# Redesigning a minibinder against a Ferrimonas cysteine hydrolase

The starting design was a 63-residue helical minibinder that laid its first two helices against a cysteine hydrolase from Ferrimonas. All structures and effects on binding described here were computed rather than measured.

Target sequence: MQALMIIDMQNDFVDRQGKARVTQAEHTVTAIRQLLQYWRDQHWPIIHVVRSHSADGSDSERFRRHAPVCVEGSWGAQPFPLLEPIDNEKVIIKRRFSAFFETDLNQWLNEDKIDHIVVTGTQLPNCIRGTVADALYRDLRVTVVTDACSANSSVIAEANLFDMESMGAQLAHSNNLVDTESVAKRATSPMVQ

Starting binder: RRRFSDDDDDVFDELMDALIEFYKDNDDFDDDLIQYALDVLADDDADEDEFESVLERLREKMR

Folding the sequences together gives this model.
Amino acid sequence: MQALMIIDMQNDFVDRQGKARVTQAEHTVTAIRQLLQYWRDQHWPIIHVVRSHSADGSDSERFRRHAPVCVEGSWGAQPFPLLEPIDNEKVIIKRRFSAFFETDLNQWLNEDKIDHIVVTGTQLPNCIRGTVADALYRDLRVTVVTDACSANSSVIAEANLFDMESMGAQLAHSNNLVDTESVAKRATSPMVQ
Amino acid sequence: RRRFSDDDDDVFDELMDALIEFYKDNDDFDDDLIQYALDVLADDDADEDEFESVLERLREKMR
């Protein structure tokens, strides 16, 4: 069973006024929203991975302790509009790059018999890469959605996508995951061609 | 020179802002307009006429 994973699509990372804005993140919102709607329509599992940190920096990475991001209760910690979790969707709260580090993600995946994660969100060189690496160590199938993941430049994005594919992840575009062919397979009259 | 910015990010930002504002005011109906705006934002080949059309529709629907 395959789960859609949306990593760190929070105002601090996505919004132009965010404390740690990832330059290309806002441009992925449309692809992520289309996948999210498709997964909801299929009743397939959805995982929202979010950062949450205390304002005093005590639980932040060493390099962020003086300027914490996604501070609990702040606007910056909130999901970017269009991407809010709904009932029956899993929310994983993390304080480090990997969604597996000191979270219940691995236990939850096992309980729901999820063996394939479809990864979207931000940022390719850190939160996505760390999560993908940890998933591959657990023999999960990993698909990284190239138009639904972002970095601060195309050069950074391409290098990290190449490396993750070399580690055993699969790459896909969002259009390949929303299969209009399965609509036609239901023997529906072909009215749109 | 030009009257308008030739930066594609400025046009994208304007439509995204209008969409977000509309979405916040109307989270439960007119999903077709939201989807149309998302499709235009995702289309690298969309022209200025298409962006202006969506912007006008979003702004007309807001109070």

On binder helix 1, F12 and M16 met target H27 and E26, while D17 formed a salt bridge with target R16. Further along, I20, Y23 and K24 covered the target loop holding F80, P81, L82 and E84. On binder helix 2, L38, D39 and L41 faced the target helix bearing T30, R33 and Q34. Below, residues belong to the binder unless marked as the target's.

## 1. Positions 16, 17 and 19

Under M to F at position 16, D to N at position 17 and L to W at position 19, the predicted interface became weaker. The design could not be placed reliably, and the start remained the running best. N17 gave up the charge that paired with target R16, and W19 may have crowded target L82, but the changes were not separated.

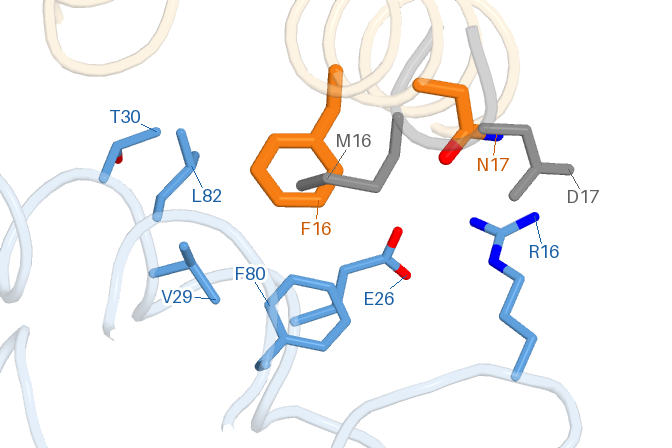
M to F at position 16 and D to N at position 17 near target R16 and E26, with old side chains gray, new ones orange and target residues blue. In every panel, a dashed line is a polar contact in that particular model; a bond that most other predictions lack is treated as absent in the text.

## 2. Positions 16, 35 and 44

The computed outcome of M to F at position 16, Q to A at position 35 and D to E at position 44 was an improvement. Where M16 had met only target E26, F16 also reached target V29, T30 and F80, suggesting that the ring filled a largely nonpolar patch. A35 lost a faint contact with target Q34, and E44 grazed target H173. All three changes shared the credit and were carried forward.

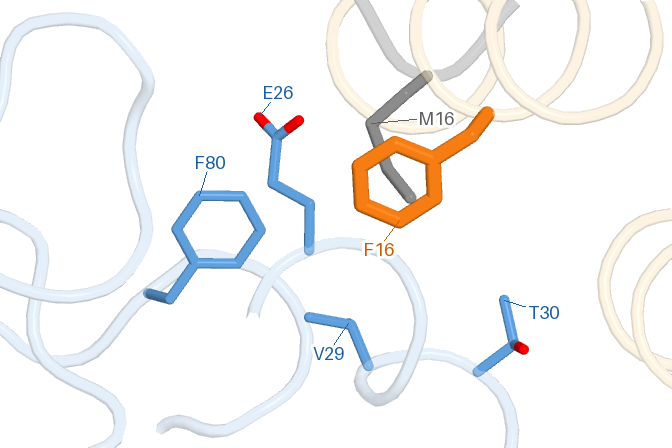
M to F at position 16, with target E26, V29, T30 and F80.

## 3. Position 4

For F to H at position 4, binding was expected to be on par with the running best's. This loop residue lost its contact with target S154, which apparently mattered little. F4 stayed.

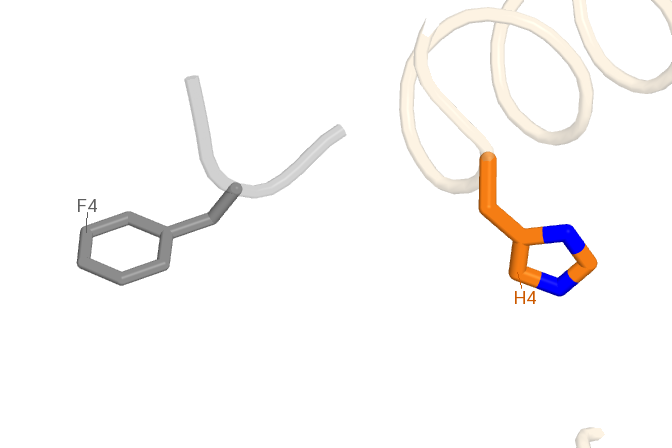
F to H at position 4, with the old binder laid onto the new pose.

## 4. Position 44

With E to L at position 44 included, the binder was predicted to underperform the running best by far. E44 had only brushed target H173, yet the leucine design found no reliable placement. That contact did not explain so large a loss, though this loop may need a polar side chain. E44 stayed.

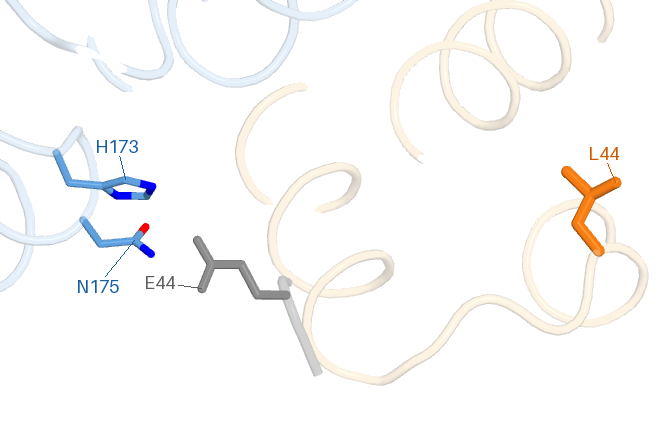
E to L at position 44, overlaid on the earlier pose beside target H173 and N175.

## 5. Position 44

E to Q at position 44 was predicted to leave the binder about as able to bind. A light touch on target H173 gave way to one on target N175. Set beside the leucine result, this suggested that polarity mattered more than charge. The change was not kept.

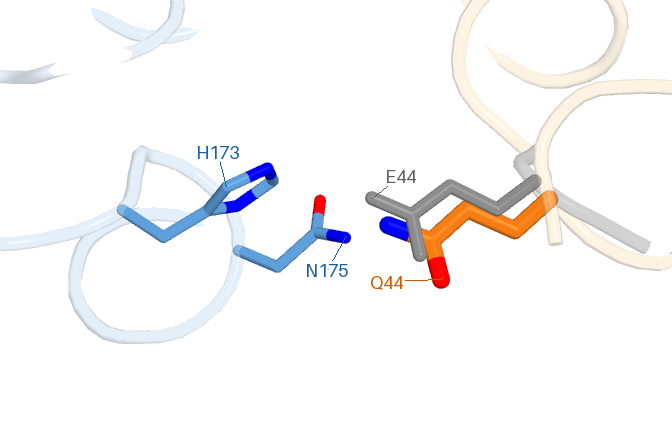
E to Q at position 44, with target H173 and N175.

## 6. Positions 12 and 13

Under F to W at position 12 and D to T at position 13, the modelled interface became stronger. W12 still rested against target H27, perhaps offering it a broader ring face. T13 gave up the hydrogen bond from D13 to target H27 and grazed target R16, while L38 gained contact with target Q34. Both changes were carried forward, their separate effects unknown.

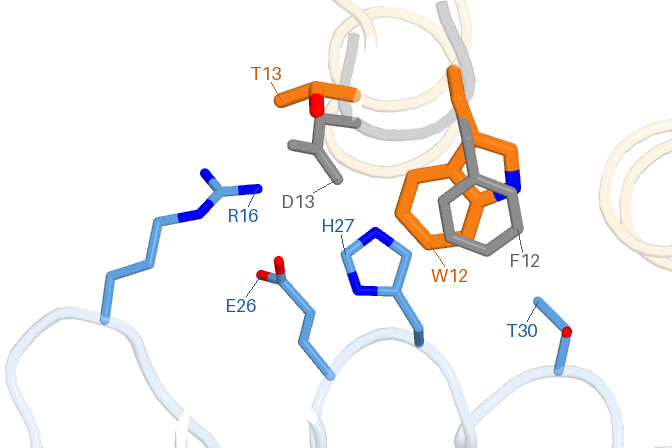
F to W at position 12 and D to T at position 13, with target R16 and H27.

## 7. Positions 16, 23 and 38

The predicted outcome of F to I at position 16, Y to M at position 23 and L to V at position 38 was a large loss. No dependable pose emerged, and the design was dropped. Removing two interface rings, along with the hydrogen bond from Y23 to target E84, was a plausible cause.

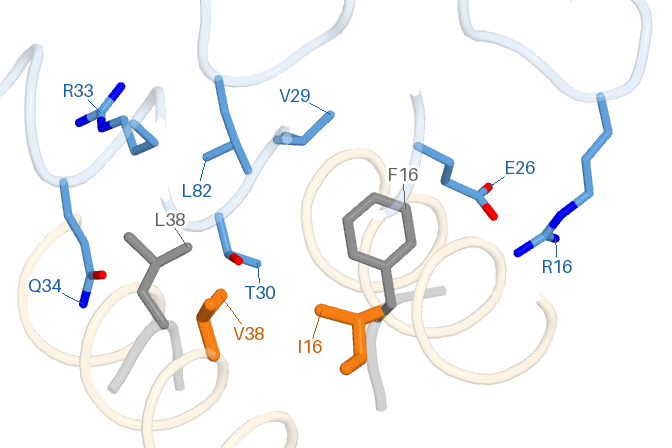
F to I at position 16 and L to V at position 38, overlaid on the earlier pose near target V29, T30 and R33.

## 8. Position 23

For Y to N at position 23, binding was expected to be weaker than the running best's. Y23 had spanned target P81, L82 and E84, whereas the short N23 reached only target L82 and lost the hydrogen bond. K24 also left target P81. A new contact between L19 and target L82 apparently did not compensate, and Y23 stayed.

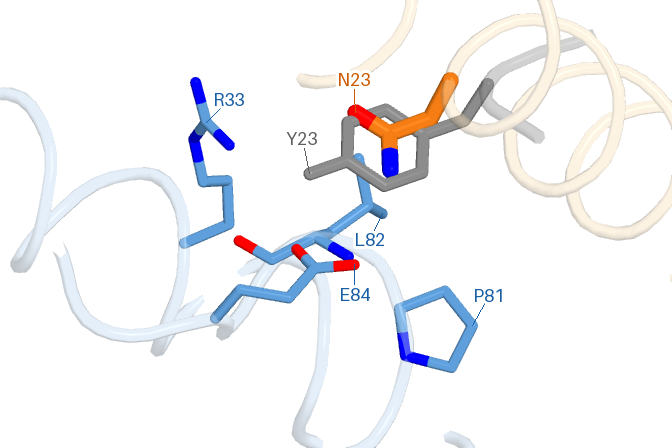
Y to N at position 23, with target P81, L82 and E84.

## 9. Positions 13, 16 and 38

With T to I at position 13, F to E at position 16 and L to S at position 38, the binder was predicted to fall far behind. It had no trustworthy placement and was discarded. E16 would have put a like charge beside target E26, and the small, polar S38 probably covered less of the target helix.

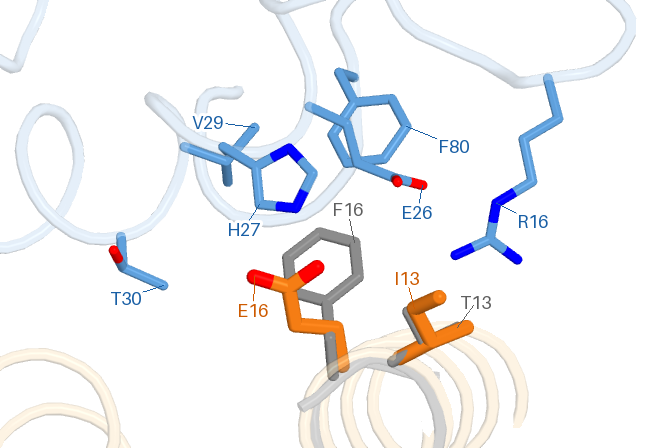
F to E at position 16 and T to I at position 13, overlaid on the earlier pose near target R16, E26 and F80.

## 10. Position 20

I to F at position 20 was predicted to leave the binder far less able to bind. I20 had nestled against target F80, P81 and L82, but the new design could not be positioned with confidence. The rigid ring was probably too bulky for that spot, and I20 stayed.

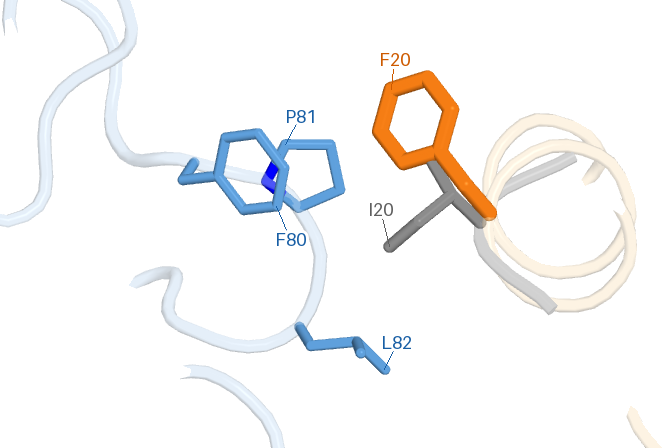
I to F at position 20, overlaid on the earlier pose beside target F80, P81 and L82.

## 11. Positions 20, 23 and 34

Under I to V at position 20, Y to H at position 23 and I to F at position 34, the predicted interface became neither stronger nor weaker. The smaller V20 kept only target P81. H23 preserved the tyrosine's contacts and added a hydrogen bond to the backbone of target L82. F34 lay against target R33 and L82, and D28 gained a salt bridge with target R33. Gains may have offset losses, and the running best stood.

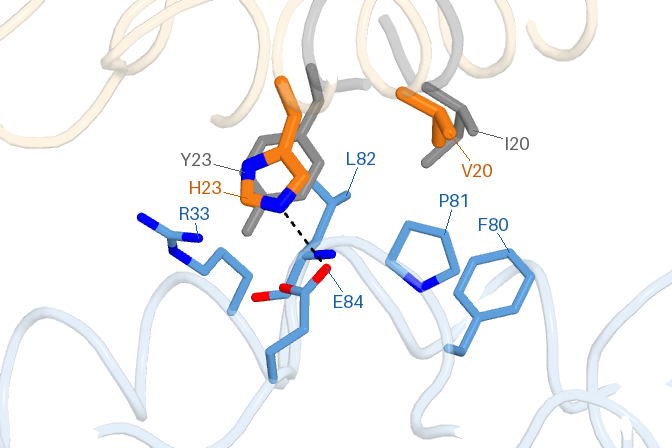
Y to H at position 23 and I to V at position 20, with target P81, L82 and E84.

## 12. Position 16

The computed outcome of F to W at position 16 was a loss. W16 gained a hydrogen bond to target E26 and contact with target L82 but left target T30, while L38 lost target Q34. The larger ring may have disturbed the fit along the target helix. F16 stayed.

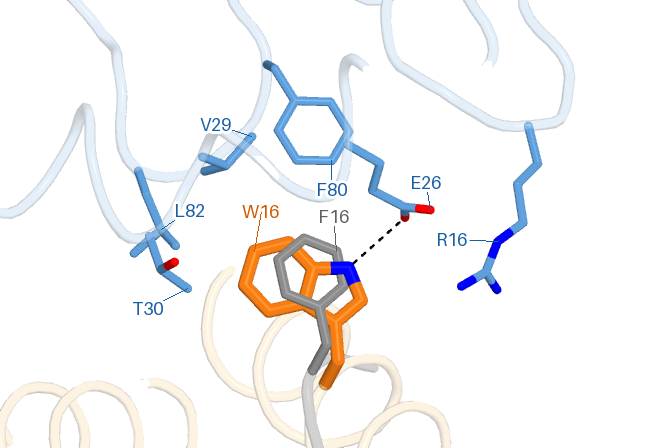
F to W at position 16, with target E26, T30, F80 and L82.

## 13. Positions 12, 16 and 20

For W to L at position 12, F to K at position 16 and I to F at position 20, binding was expected to be far weaker. No convincing pose was found, and nothing was kept. F20 alone had already done similar harm, so any added cost of removing the rings at 12 and 16 was unclear.

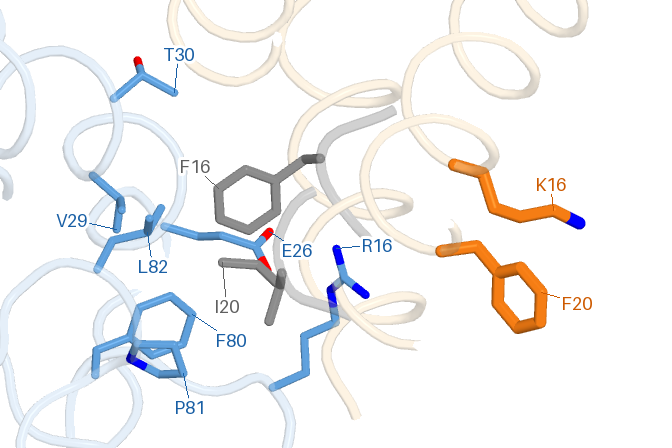
F to K at position 16 and I to F at position 20, overlaid on the earlier pose near target E26, F80 and L82.

## 14. Positions 8, 41 and 42

With D to N at position 8, L to V at position 41 and A to M at position 42, the binder was predicted to trail the running best by a wide margin. Position 8 remained off the interface, and V41 still met target T30. M42 pressed against target T30, A31 and Q34, a surface A42 had only skimmed. Crowding was possible, but the contacts gave no clear explanation. The changes were dropped.

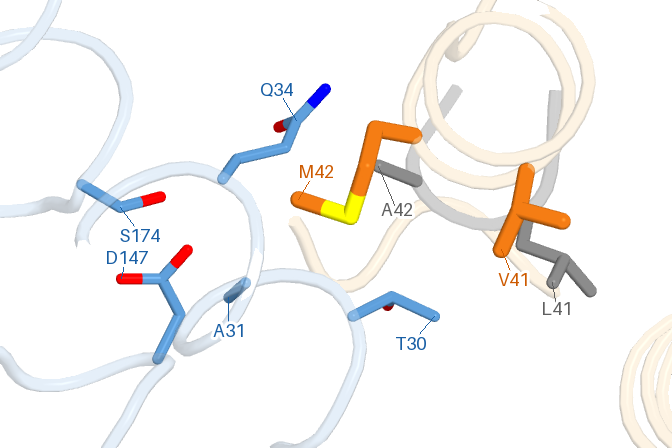
A to M at position 42 and L to V at position 41, with target T30, A31 and Q34.

## 15. Position 15

L to A at position 15 was predicted to leave the binder better able to bind. Neither side chain made lasting contact with the target, but F4 gained target Q24 and H27, and A42 settled against target T30. A smaller residue in helix 1 may have let the binder seat itself differently. A15 was carried forward.

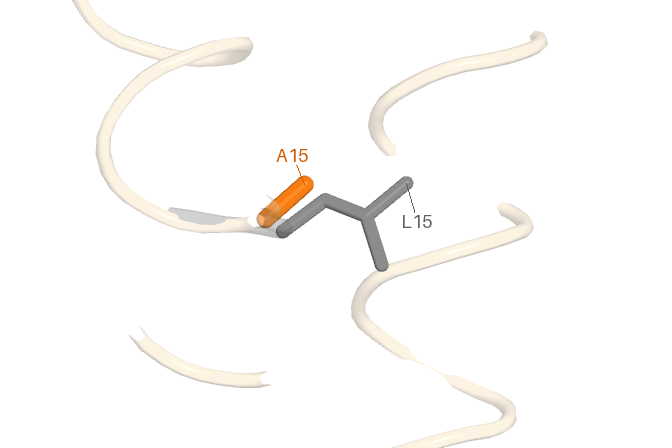
L to A at position 15, with no target residue near enough to draw.

## 16. Positions 4 and 20

Under F to A at position 4 and I to A at position 20, the modelled interface became far weaker. A4 lost target Q24 and H27, and A20 kept only a trace of contact with target P81. The pose shifted, with Y23 no longer resting against target P81 and E84, nor E44 against target H173. This suggested an anchoring role for I20, though both changes could have contributed. Neither was kept.

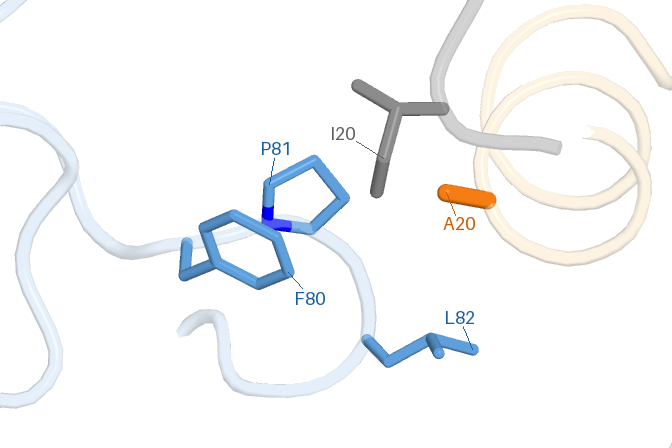
I to A at position 20, with target F80, P81 and L82.

## 17. Position 1

The predicted outcome of R to M at position 1 was essentially no change. Neither terminal residue engaged the target steadily, and R1 stayed.

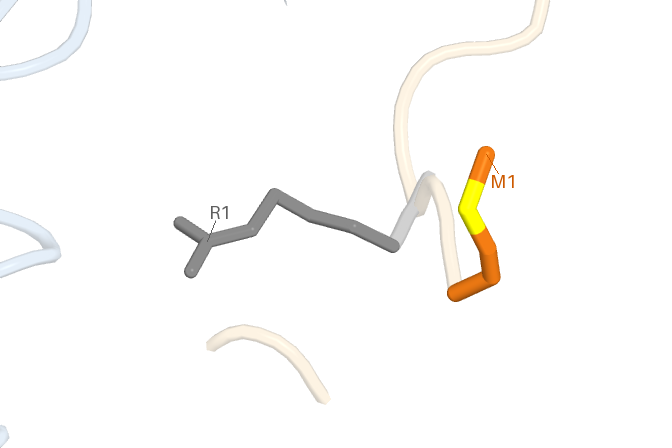
R to M at position 1, with the old binder laid onto the new pose.

## 18. Positions 1, 38 and 61

For R to M at position 1, L to V at position 38 and K to A at position 61, binding was expected to be stronger than the running best's. Positions 1 and 61 lay off the interface, V38 retained target T30, R33 and Q34, and D39 gained contact with target R186. M1 had been neutral alone, but the contacts did not reveal which change helped. All three were kept.

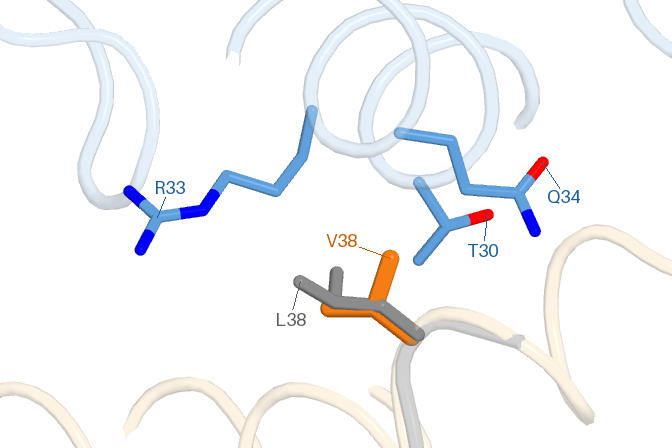
L to V at position 38 near target T30, R33 and Q34, with the old binder laid onto the new pose.

## What this target wants

Design 18 was the best overall, with a confidently modelled interface and far better predicted binding than the start.

Final binder: MRRFSDDDDDVWTEAFDALIEFYKDNDDFDDDLIAYAVDVLADEDADEDEFESVLERLREAMR

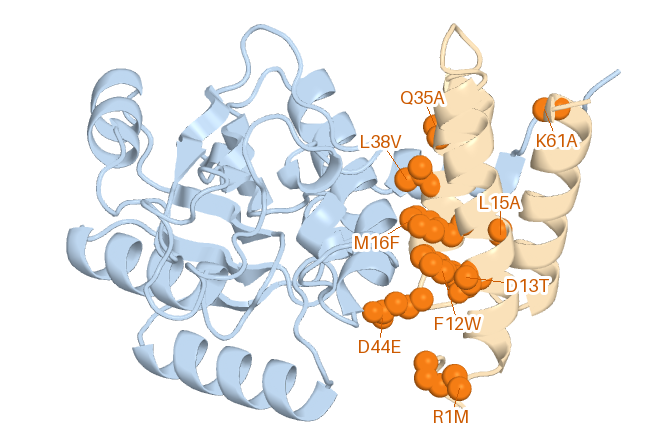
The final complex, with the target pale blue, the binder pale orange and side chains that differ from the start as orange spheres.

The predictions favored an interface carried by binder positions 12, 16, 20 and 23. They preferred an aromatic ring against target H27 (W12, introduced with T13) and phenylalanine at 16 over target E26, V29, T30 and F80, where tryptophan did worse. Position 20 suited a medium, branched aliphatic residue against target F80, P81 and L82. Position 23 suited a ring able to hydrogen-bond to target E84, either tyrosine or, in one combination, histidine.

Along the target's T30 to Q34 stretch, the favored design held aliphatic V38 and L41, a small A42, and D39 hydrogen-bonded to target Q34. The predictions also favored a polar residue at 44 and alanine at 15, off the interface. They argued against phenylalanine at 20, asparagine at 23 and leucine at 44. Charge at 16, alanine at 20, serine at 38 and methionine at 42 also looked unfavorable, though each was seen only alongside other changes.